Biochemist: A phenylalanine lies on the target's sheet, close to a pair of acidic side chains. What protein is this?

Structural biologist: The allosteric (dimerisation) domain of a LeuA-type 2-isopropylmalate synthase from the Terrabacteria group. All structures and binding effects here are computed, and however plausible they look, none is measured.

Biochemist: The target sequence is MSARLKLEDVHCTVDGLVTVARVRLSHRGRSASGTASARTTEGIWRHVVAEAALSAVREIIDGNLDVTLDAVAEVGSGRHPIIVVTMAMGRGRNEVFLSGTASLQGDRVAAVAKAVLHGLNRWVEPFLAIAASSSSVGPRPSGPLPRIRSN

The starting binder is HYDEFLEAARRLMSPEAFEVFKRAHDHFQRLIQRILRERGGGDPDAIDPEALSELWYAVMSKRLSRYIPPSVLERLAEVWRELVERAAEEQ

Structure prediction before any mutation:
Amino acid sequence: MSARLKLEDVHCTVDGLVTVARVRLSHRGRSASGTASARTTEGIWRHVVAEAALSAVREIIDGNLDVTLDAVAEVGSGRHPIIVVTMAMGRGRNEVFLSGTASLQGDRVAAVAKAVLHGLNRWVEPFLAIAASSSSVGPRPSGPLPRIRSN
Amino acid sequence: HYDEFLEAARRLMSPEAFEVFKRAHDHFQRLIQRILRERGGGDPDAIDPEALSELWYAVMSKRLSRYIPPSVLERLAEVWRELVERAAEEQ
Repeated sequence: MSARLKLEDVHCTVDGLVTVARVRLSHRGRSASGTASARTTEGIWRHVVAEAALSAVREIIDGNLDVTLDAVAEVGSGRHPIIVVTMAMGRGRNEVFLSGTASLQGDRVAAVAKAVLHGLNRWVEPFLAIAASSSSVGPRPSGPLPRIRSN
Repeated sequence: HYDEFLEAARRLMSPEAFEVFKRAHDHFQRLIQRILRERGGGDPDAIDPEALSELWYAVMSKRLSRYIPPSVLERLAEVWRELVERAAEEQ
């Protein structure tokens, strides 16, 4: 399935009192970046990286994704740490709980971003399909603005 | 046996708040099962129980703070931790 977002780059730096992260994503030749920052405290880098990943997702889908980060945690054993990202997506009056996981092997910063993407892939696919369609042709003639049927 | 935790939670909050709590807790339990299935590799010690307890509290705090006081949630976290410890001792 080639509809998935590709993680191109992740950077996370601690600049004295501030932690900053940048995530770059691509999909079928399109690229977008997201950034986030927070005052440096112990362990904050996981949240900052996850927020940067969410920012990048919002940029590459060229739309509003009403998702908030709930928590980021390492929950696995010492030999094979597992990163978990939990999120909630707003849908009108309801919230849908989302989660993603990744193995923390080698590049720990990238693992956080991968966990975010793992939790969101299914939800972003429709936005990615729409973006691909609009890049190929101009608007077609159509009737009045769409309205909700059978209200 | 296992439903004792949910009954304790029911007694500490309104019926409306309990419905939110139960939905969040059930979702968390499904997450644990998914982690074990996808990342556990058949190892019963693949997940750090203290890290899970911290994650549980972070999620519940985020989702329930407007429905229940922090002190109620802290009591529920304590009860959950005790139940996990007793289950481990009975092994």

How do they meet?

Structural biologist: The binder's second and third helices cover target I82, V84, T86 and that phenylalanine, F97. The loop between them runs beside target V75 to S77.

Biochemist: What does E38M/A51V do? Binder E38 grazes target T101 and H118, and A51 rests on target V75.

Structural biologist: Predicted affinity falls sharply. M38 reaches target I82 and T101, and V51 keeps V75, but the loop loses its backbone hydrogen bonds to target V75 and S77. The extra bulk may displace it.

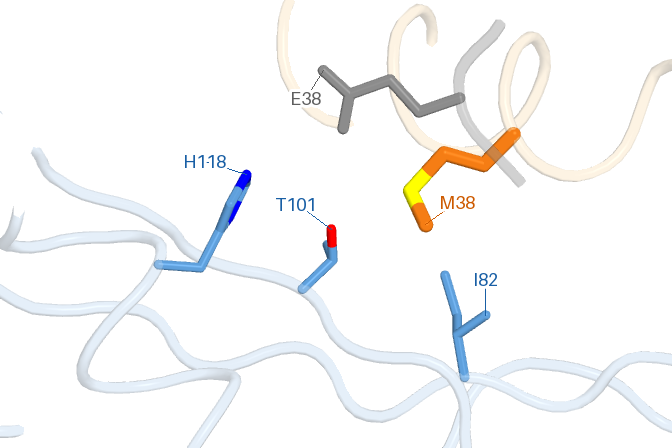
E38M near target I82, T101 and H118, with the old side chain gray, the new one orange and target residues blue. In every panel, a dashed line is a polar contact in that particular model; a bond that most other predictions lack is treated as absent in the text.

Biochemist: And D48Y/A51I? Binder D48 makes the backbone bond to target V75, which A51 also touches.

Structural biologist: It ranks far lower. The binder cannot be placed reliably, so crowding around V75 is only a guess.

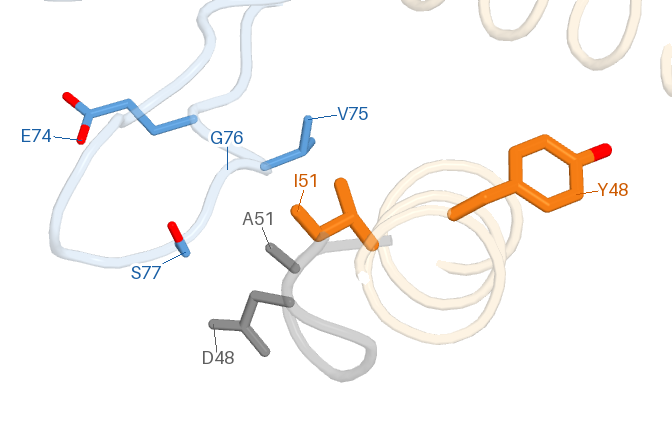
D48Y/A51I laid onto the parent's pose, beside target E74, V75, G76 and S77.

Biochemist: In A58F/V59A, binder A58 brushes target A71, and V59 sits against target T86.

Structural biologist: The predicted effect is strongly negative. Again the placement is uncertain; the ring may not fit, or the valine may be missed.

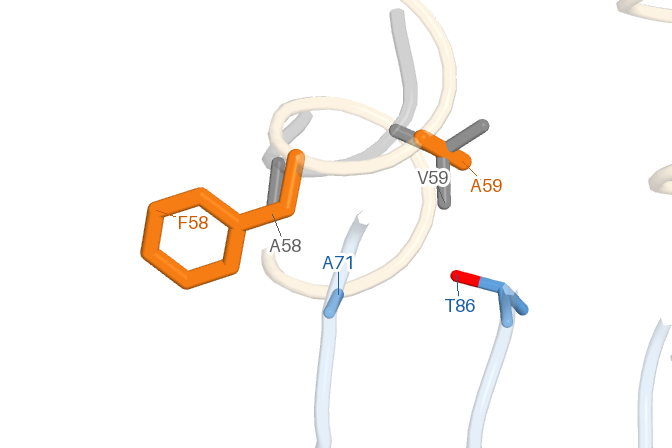
A58F/V59A near target A71 and T86.

Biochemist: What about A46M/D48M? These binder loop residues pair their backbones with target S77 and V75, respectively.

Structural biologist: That mutant is predicted to bind much more weakly. M46 keeps its bond and adds target G76 and I82, but M48 loses steady contact. Perhaps aspartate helps shape the loop.

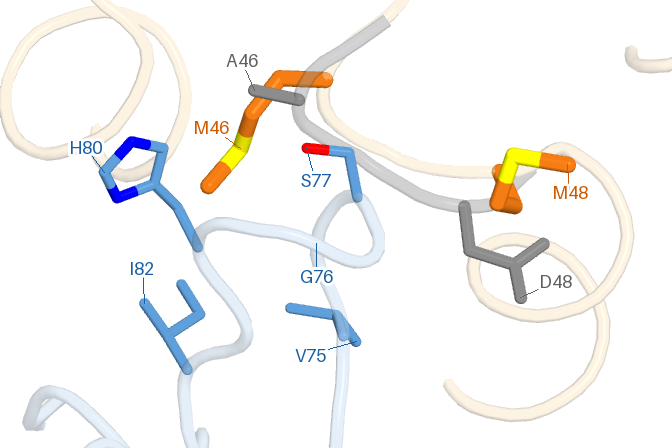
A46M/D48M beside target V75, G76, S77, H80 and I82.

Biochemist: R39F/D48Y changes the same aspartate, plus binder R39, which touches target I82 and A102 and hydrogen-bonds to T101.

Structural biologist: It ranks well below the parent. F39 touches I82 and T101, and Y48 meets target S77, but both positions lose their hydrogen bonds. Ring contacts seem a poor exchange.

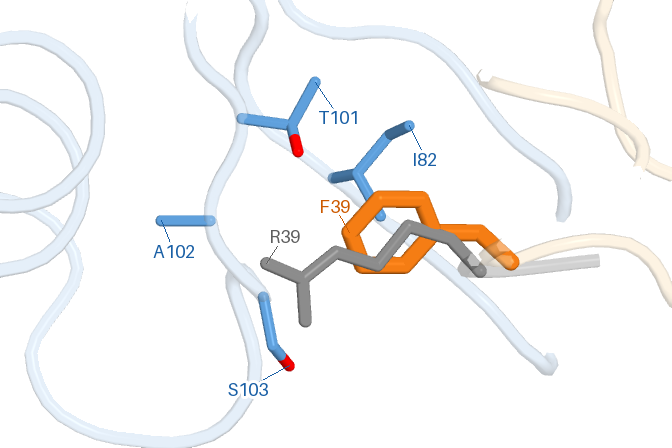
R39F with target I82, T101, A102 and S103.

Biochemist: How does A24I/R34H fare? Binder A24 touches target F97, and R34 hydrogen-bonds to target S99.

Structural biologist: Predicted affinity rises, and this becomes the parent. I24 offers F97 a larger nonpolar surface, while H34 lies against target T101 and hydrogen-bonds to it. Either substitution could be responsible.

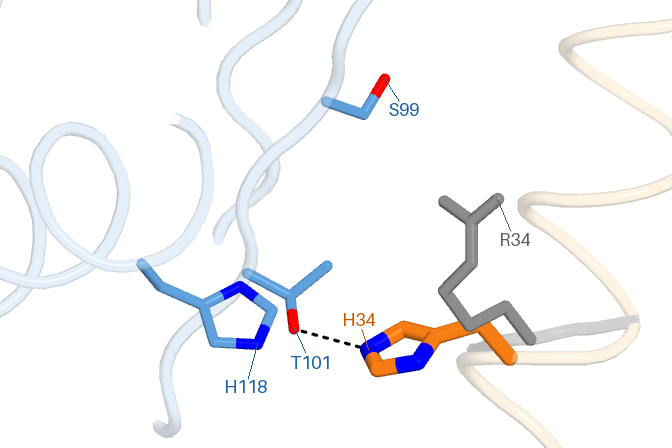
R34H near target S99, T101 and H118.

Biochemist: Then I24P/R63K? Both binder residues touch target F97, and R63 forms salt bridges with target D70 and E95.

Structural biologist: It ranks lower. P24 hardly reaches F97, and K63 keeps F97 and E95 but loses D70. Proline may disturb the helix, and lysine probably spans the acids less well than arginine's broad tip.

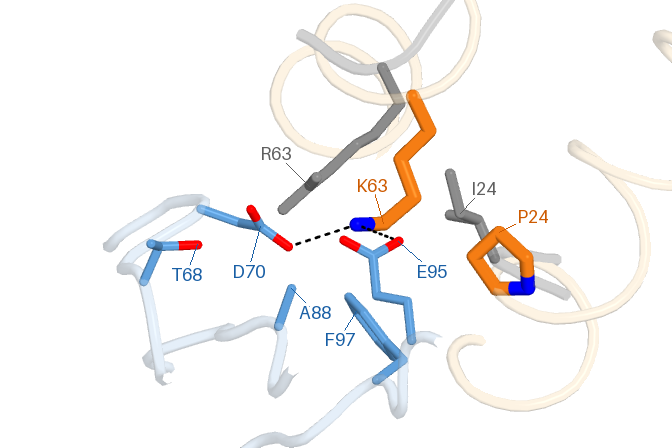
I24P/R63K with target T68, D70, A88, E95 and F97.

Biochemist: What of H27F/A58T? Binder H27 lies along target F97, L98 and S99, hydrogen-bonding to F97's backbone and to S99. A58 skims target A71.

Structural biologist: It is predicted to bind more tightly, so both substitutions carry forward. F27 gives up those bonds but extends to target T86, suggesting that a nonpolar ring suits this patch. T58 only grazes target D70 and A71, though its share isn't isolated. The loop also resettles, with binder D48 against target V75 and G76.

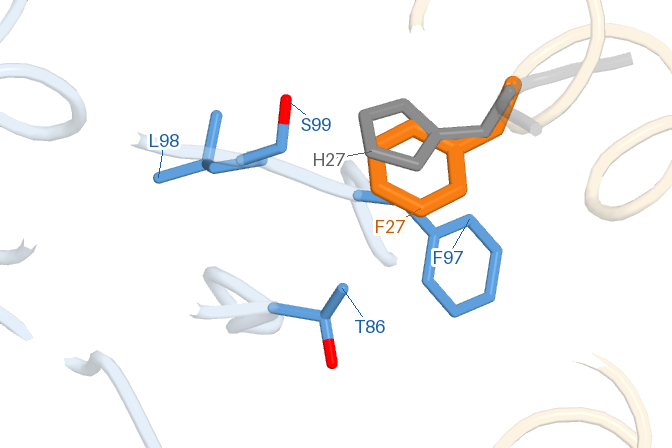
H27F over target T86, F97, L98 and S99.

Biochemist: With E38I/A46R, binder E38 has no lasting contact, and A46 just brushes target V75.

Structural biologist: The predicted effect is negative. I38 scarcely meets target I82 and T101, while R46 comes near target R79, where like charges probably repel.

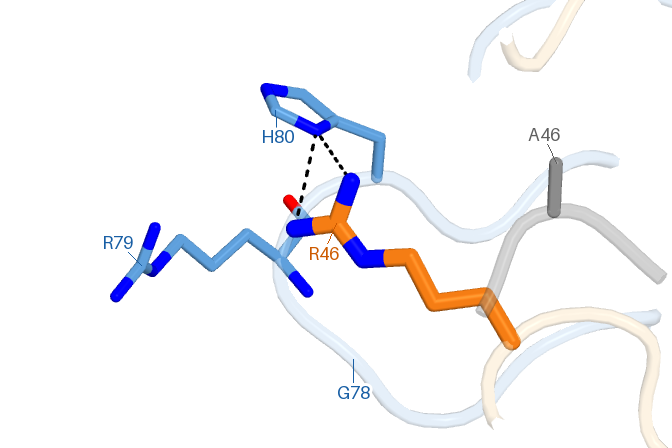
A46R near target G78, R79 and H80.

Biochemist: And D45T/E90G? Binder D45 lightly touches target G76 and S77; E90 makes no regular contact.

Structural biologist: Predicted affinity is about unchanged, and the parent stays. T45's backbone bonds to S77 and G90 remains unengaged. The loop trades some contacts for others, apparently evenly.

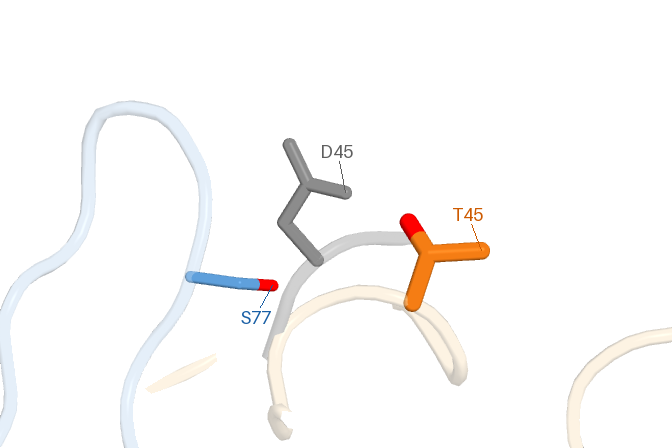
D45T beside target S77.

Biochemist: In I35V/L55I, binder I35 meets target I82, and L55 covers target A71, V84 and T86.

Structural biologist: It ranks about level and isn't adopted. V35 keeps I82, while I55 touches target A73 and V84. Both remain branched and nonpolar, which may be enough here.

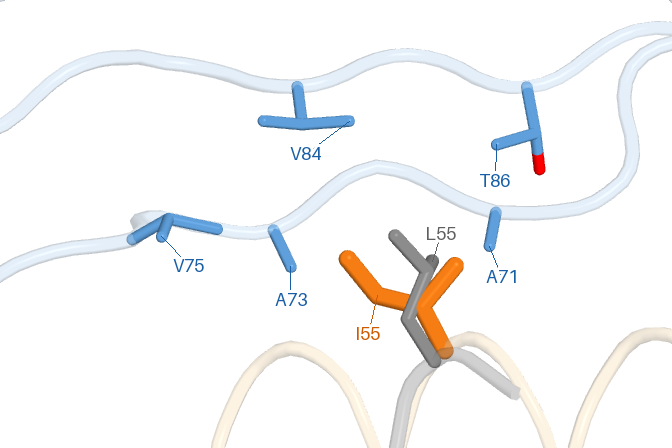
L55I among target A71, A73, V75, V84 and T86.

Biochemist: What happens with D43E/L52N? Binder D43 grazes target H80, and L52 leans on target V75.

Structural biologist: Predicted affinity falls steeply. Neither new residue holds a contact, and binder D48 also leaves V75. Polar asparagine is probably a poor cover for that valine.

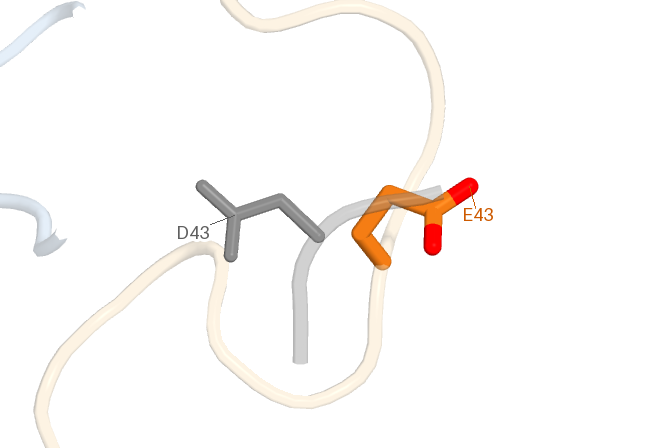
D43E, with the parent laid onto the new pose and no target residue near enough to draw.

Biochemist: D43E/R63A pairs that glutamate with a change to the binder arginine touching target D70, E95 and F97.

Structural biologist: The mutant ranks much lower. Neither E43 nor A63 engages the target, and the binder shifts. Losing the salt bridges is a likely cause, though D43E is never seen alone.

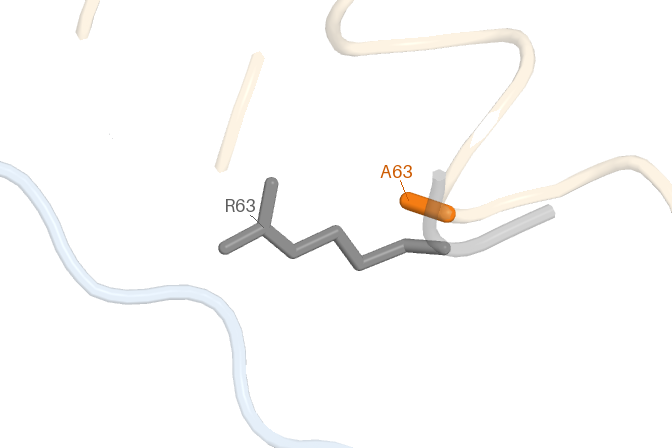
R63A, with the parent laid onto the new pose and no target residue within drawing range.

Biochemist: How about R39A/M60L? Binder R39 now rests on target I82, and M60 has no stable contact.

Structural biologist: It is predicted to bind far more weakly. A39 still touches I82 and L60 stays unengaged, but binder D48 loses target V75 and G76. The arginine may support the loop, though these contacts don't settle it.

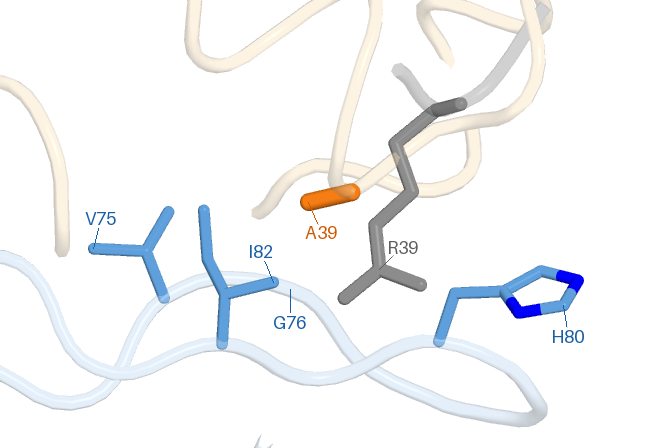
R39A near target V75, G76, H80 and I82, with the parent laid onto the new pose.

Biochemist: And E38Q/L52R, changing the binder's unengaged glutamate and its leucine on target V75?

Structural biologist: The predicted effect is large and negative. Neither replacement makes steady contact, and binder H34 loses its bond to target T101. As with asparagine, a polar residue at 52 seems unsuited to V75.

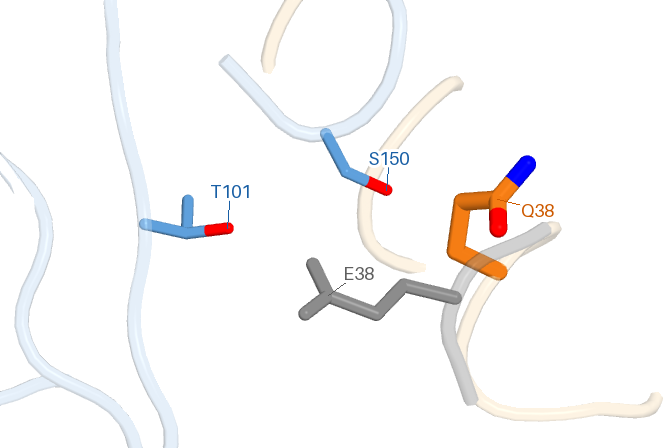
E38Q near target T101 and S150.

Biochemist: In I35L/M60L, binder I35 sits on target I82, while M60 makes no steady contact.

Structural biologist: Predicted affinity falls. L35 swaps I82 for target V75, V84 and T101, L60 stays unengaged, and the binder moves. Shape may matter at 35, or M60L may affect the binder's fold.

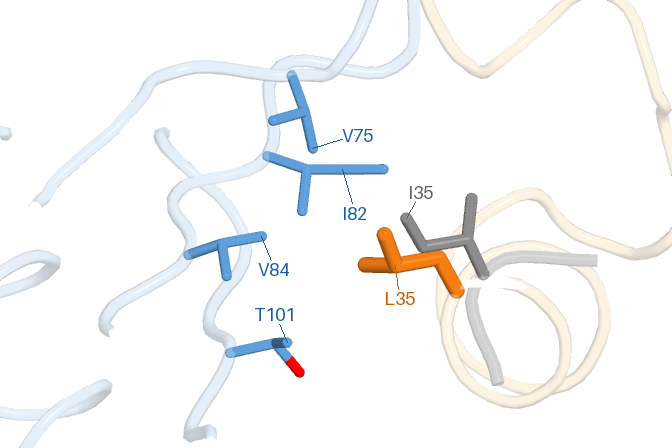
I35L with target V75, I82, V84 and T101, the parent laid onto the new pose.

Biochemist: What about I35M/R63Y, changing that isoleucine and the binder arginine bridging target D70 and E95?

Structural biologist: It ranks far lower. M35 touches target V75 and I82. Y63 hydrogen-bonds to D70 and target M87's backbone and touches E95 and F97, but the binder shifts. A neutral ring probably cannot replace the charge pairing.

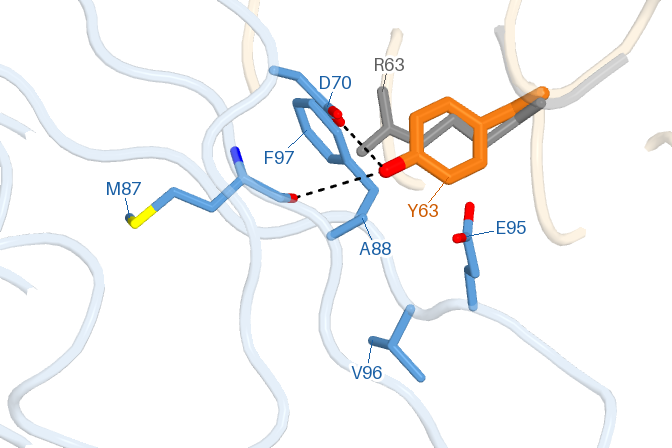
R63Y among target D70, M87, A88, E95, V96 and F97, with the parent laid onto the new pose.

Biochemist: Which design comes out best overall?

Structural biologist: A24I/H27F/R34H/A58T, which ranks far above the start and has a confidently predicted interface. Its sequence is HYDEFLEAARRLMSPEAFEVFKRIHDFFQRLIQHILRERGGGDPDAIDPEALSELWYTVMSKRLSRYIPPSVLERLAEVWRELVERAAEEQ

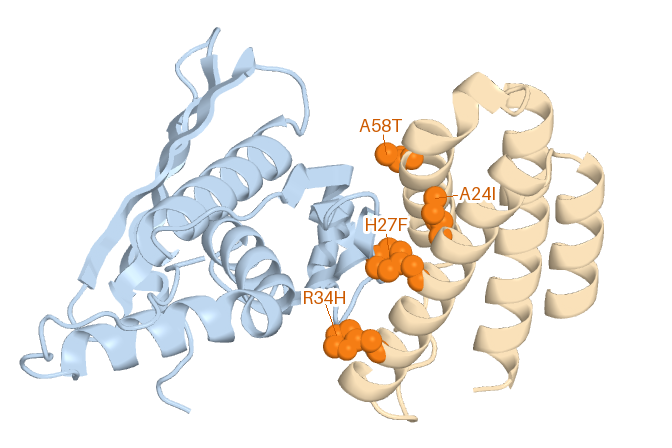
The final complex, with the target pale blue, the binder pale orange and side chains that differ from the start as orange spheres.

Biochemist: So what does this target want from a binder?

Structural biologist: The predictions favor nonpolar cover for its sheet: binder I24, F27 and V59 around target F97, L31 and L55 over target V84, isoleucine or valine at 35 against target I82, and a small A51 with L52 on target V75. At the edges, they favor binder H34 on target T101, R39 beside target I82, D48 along target V75 and G76, and R63 pairing with target D70 and E95.

They disfavor bulk at binder positions 48 and 51, polar residues at 52, proline at 24, positive charge near target R79, and replacing R39 or R63. Since every mutant combines substitutions, each preference is an inference.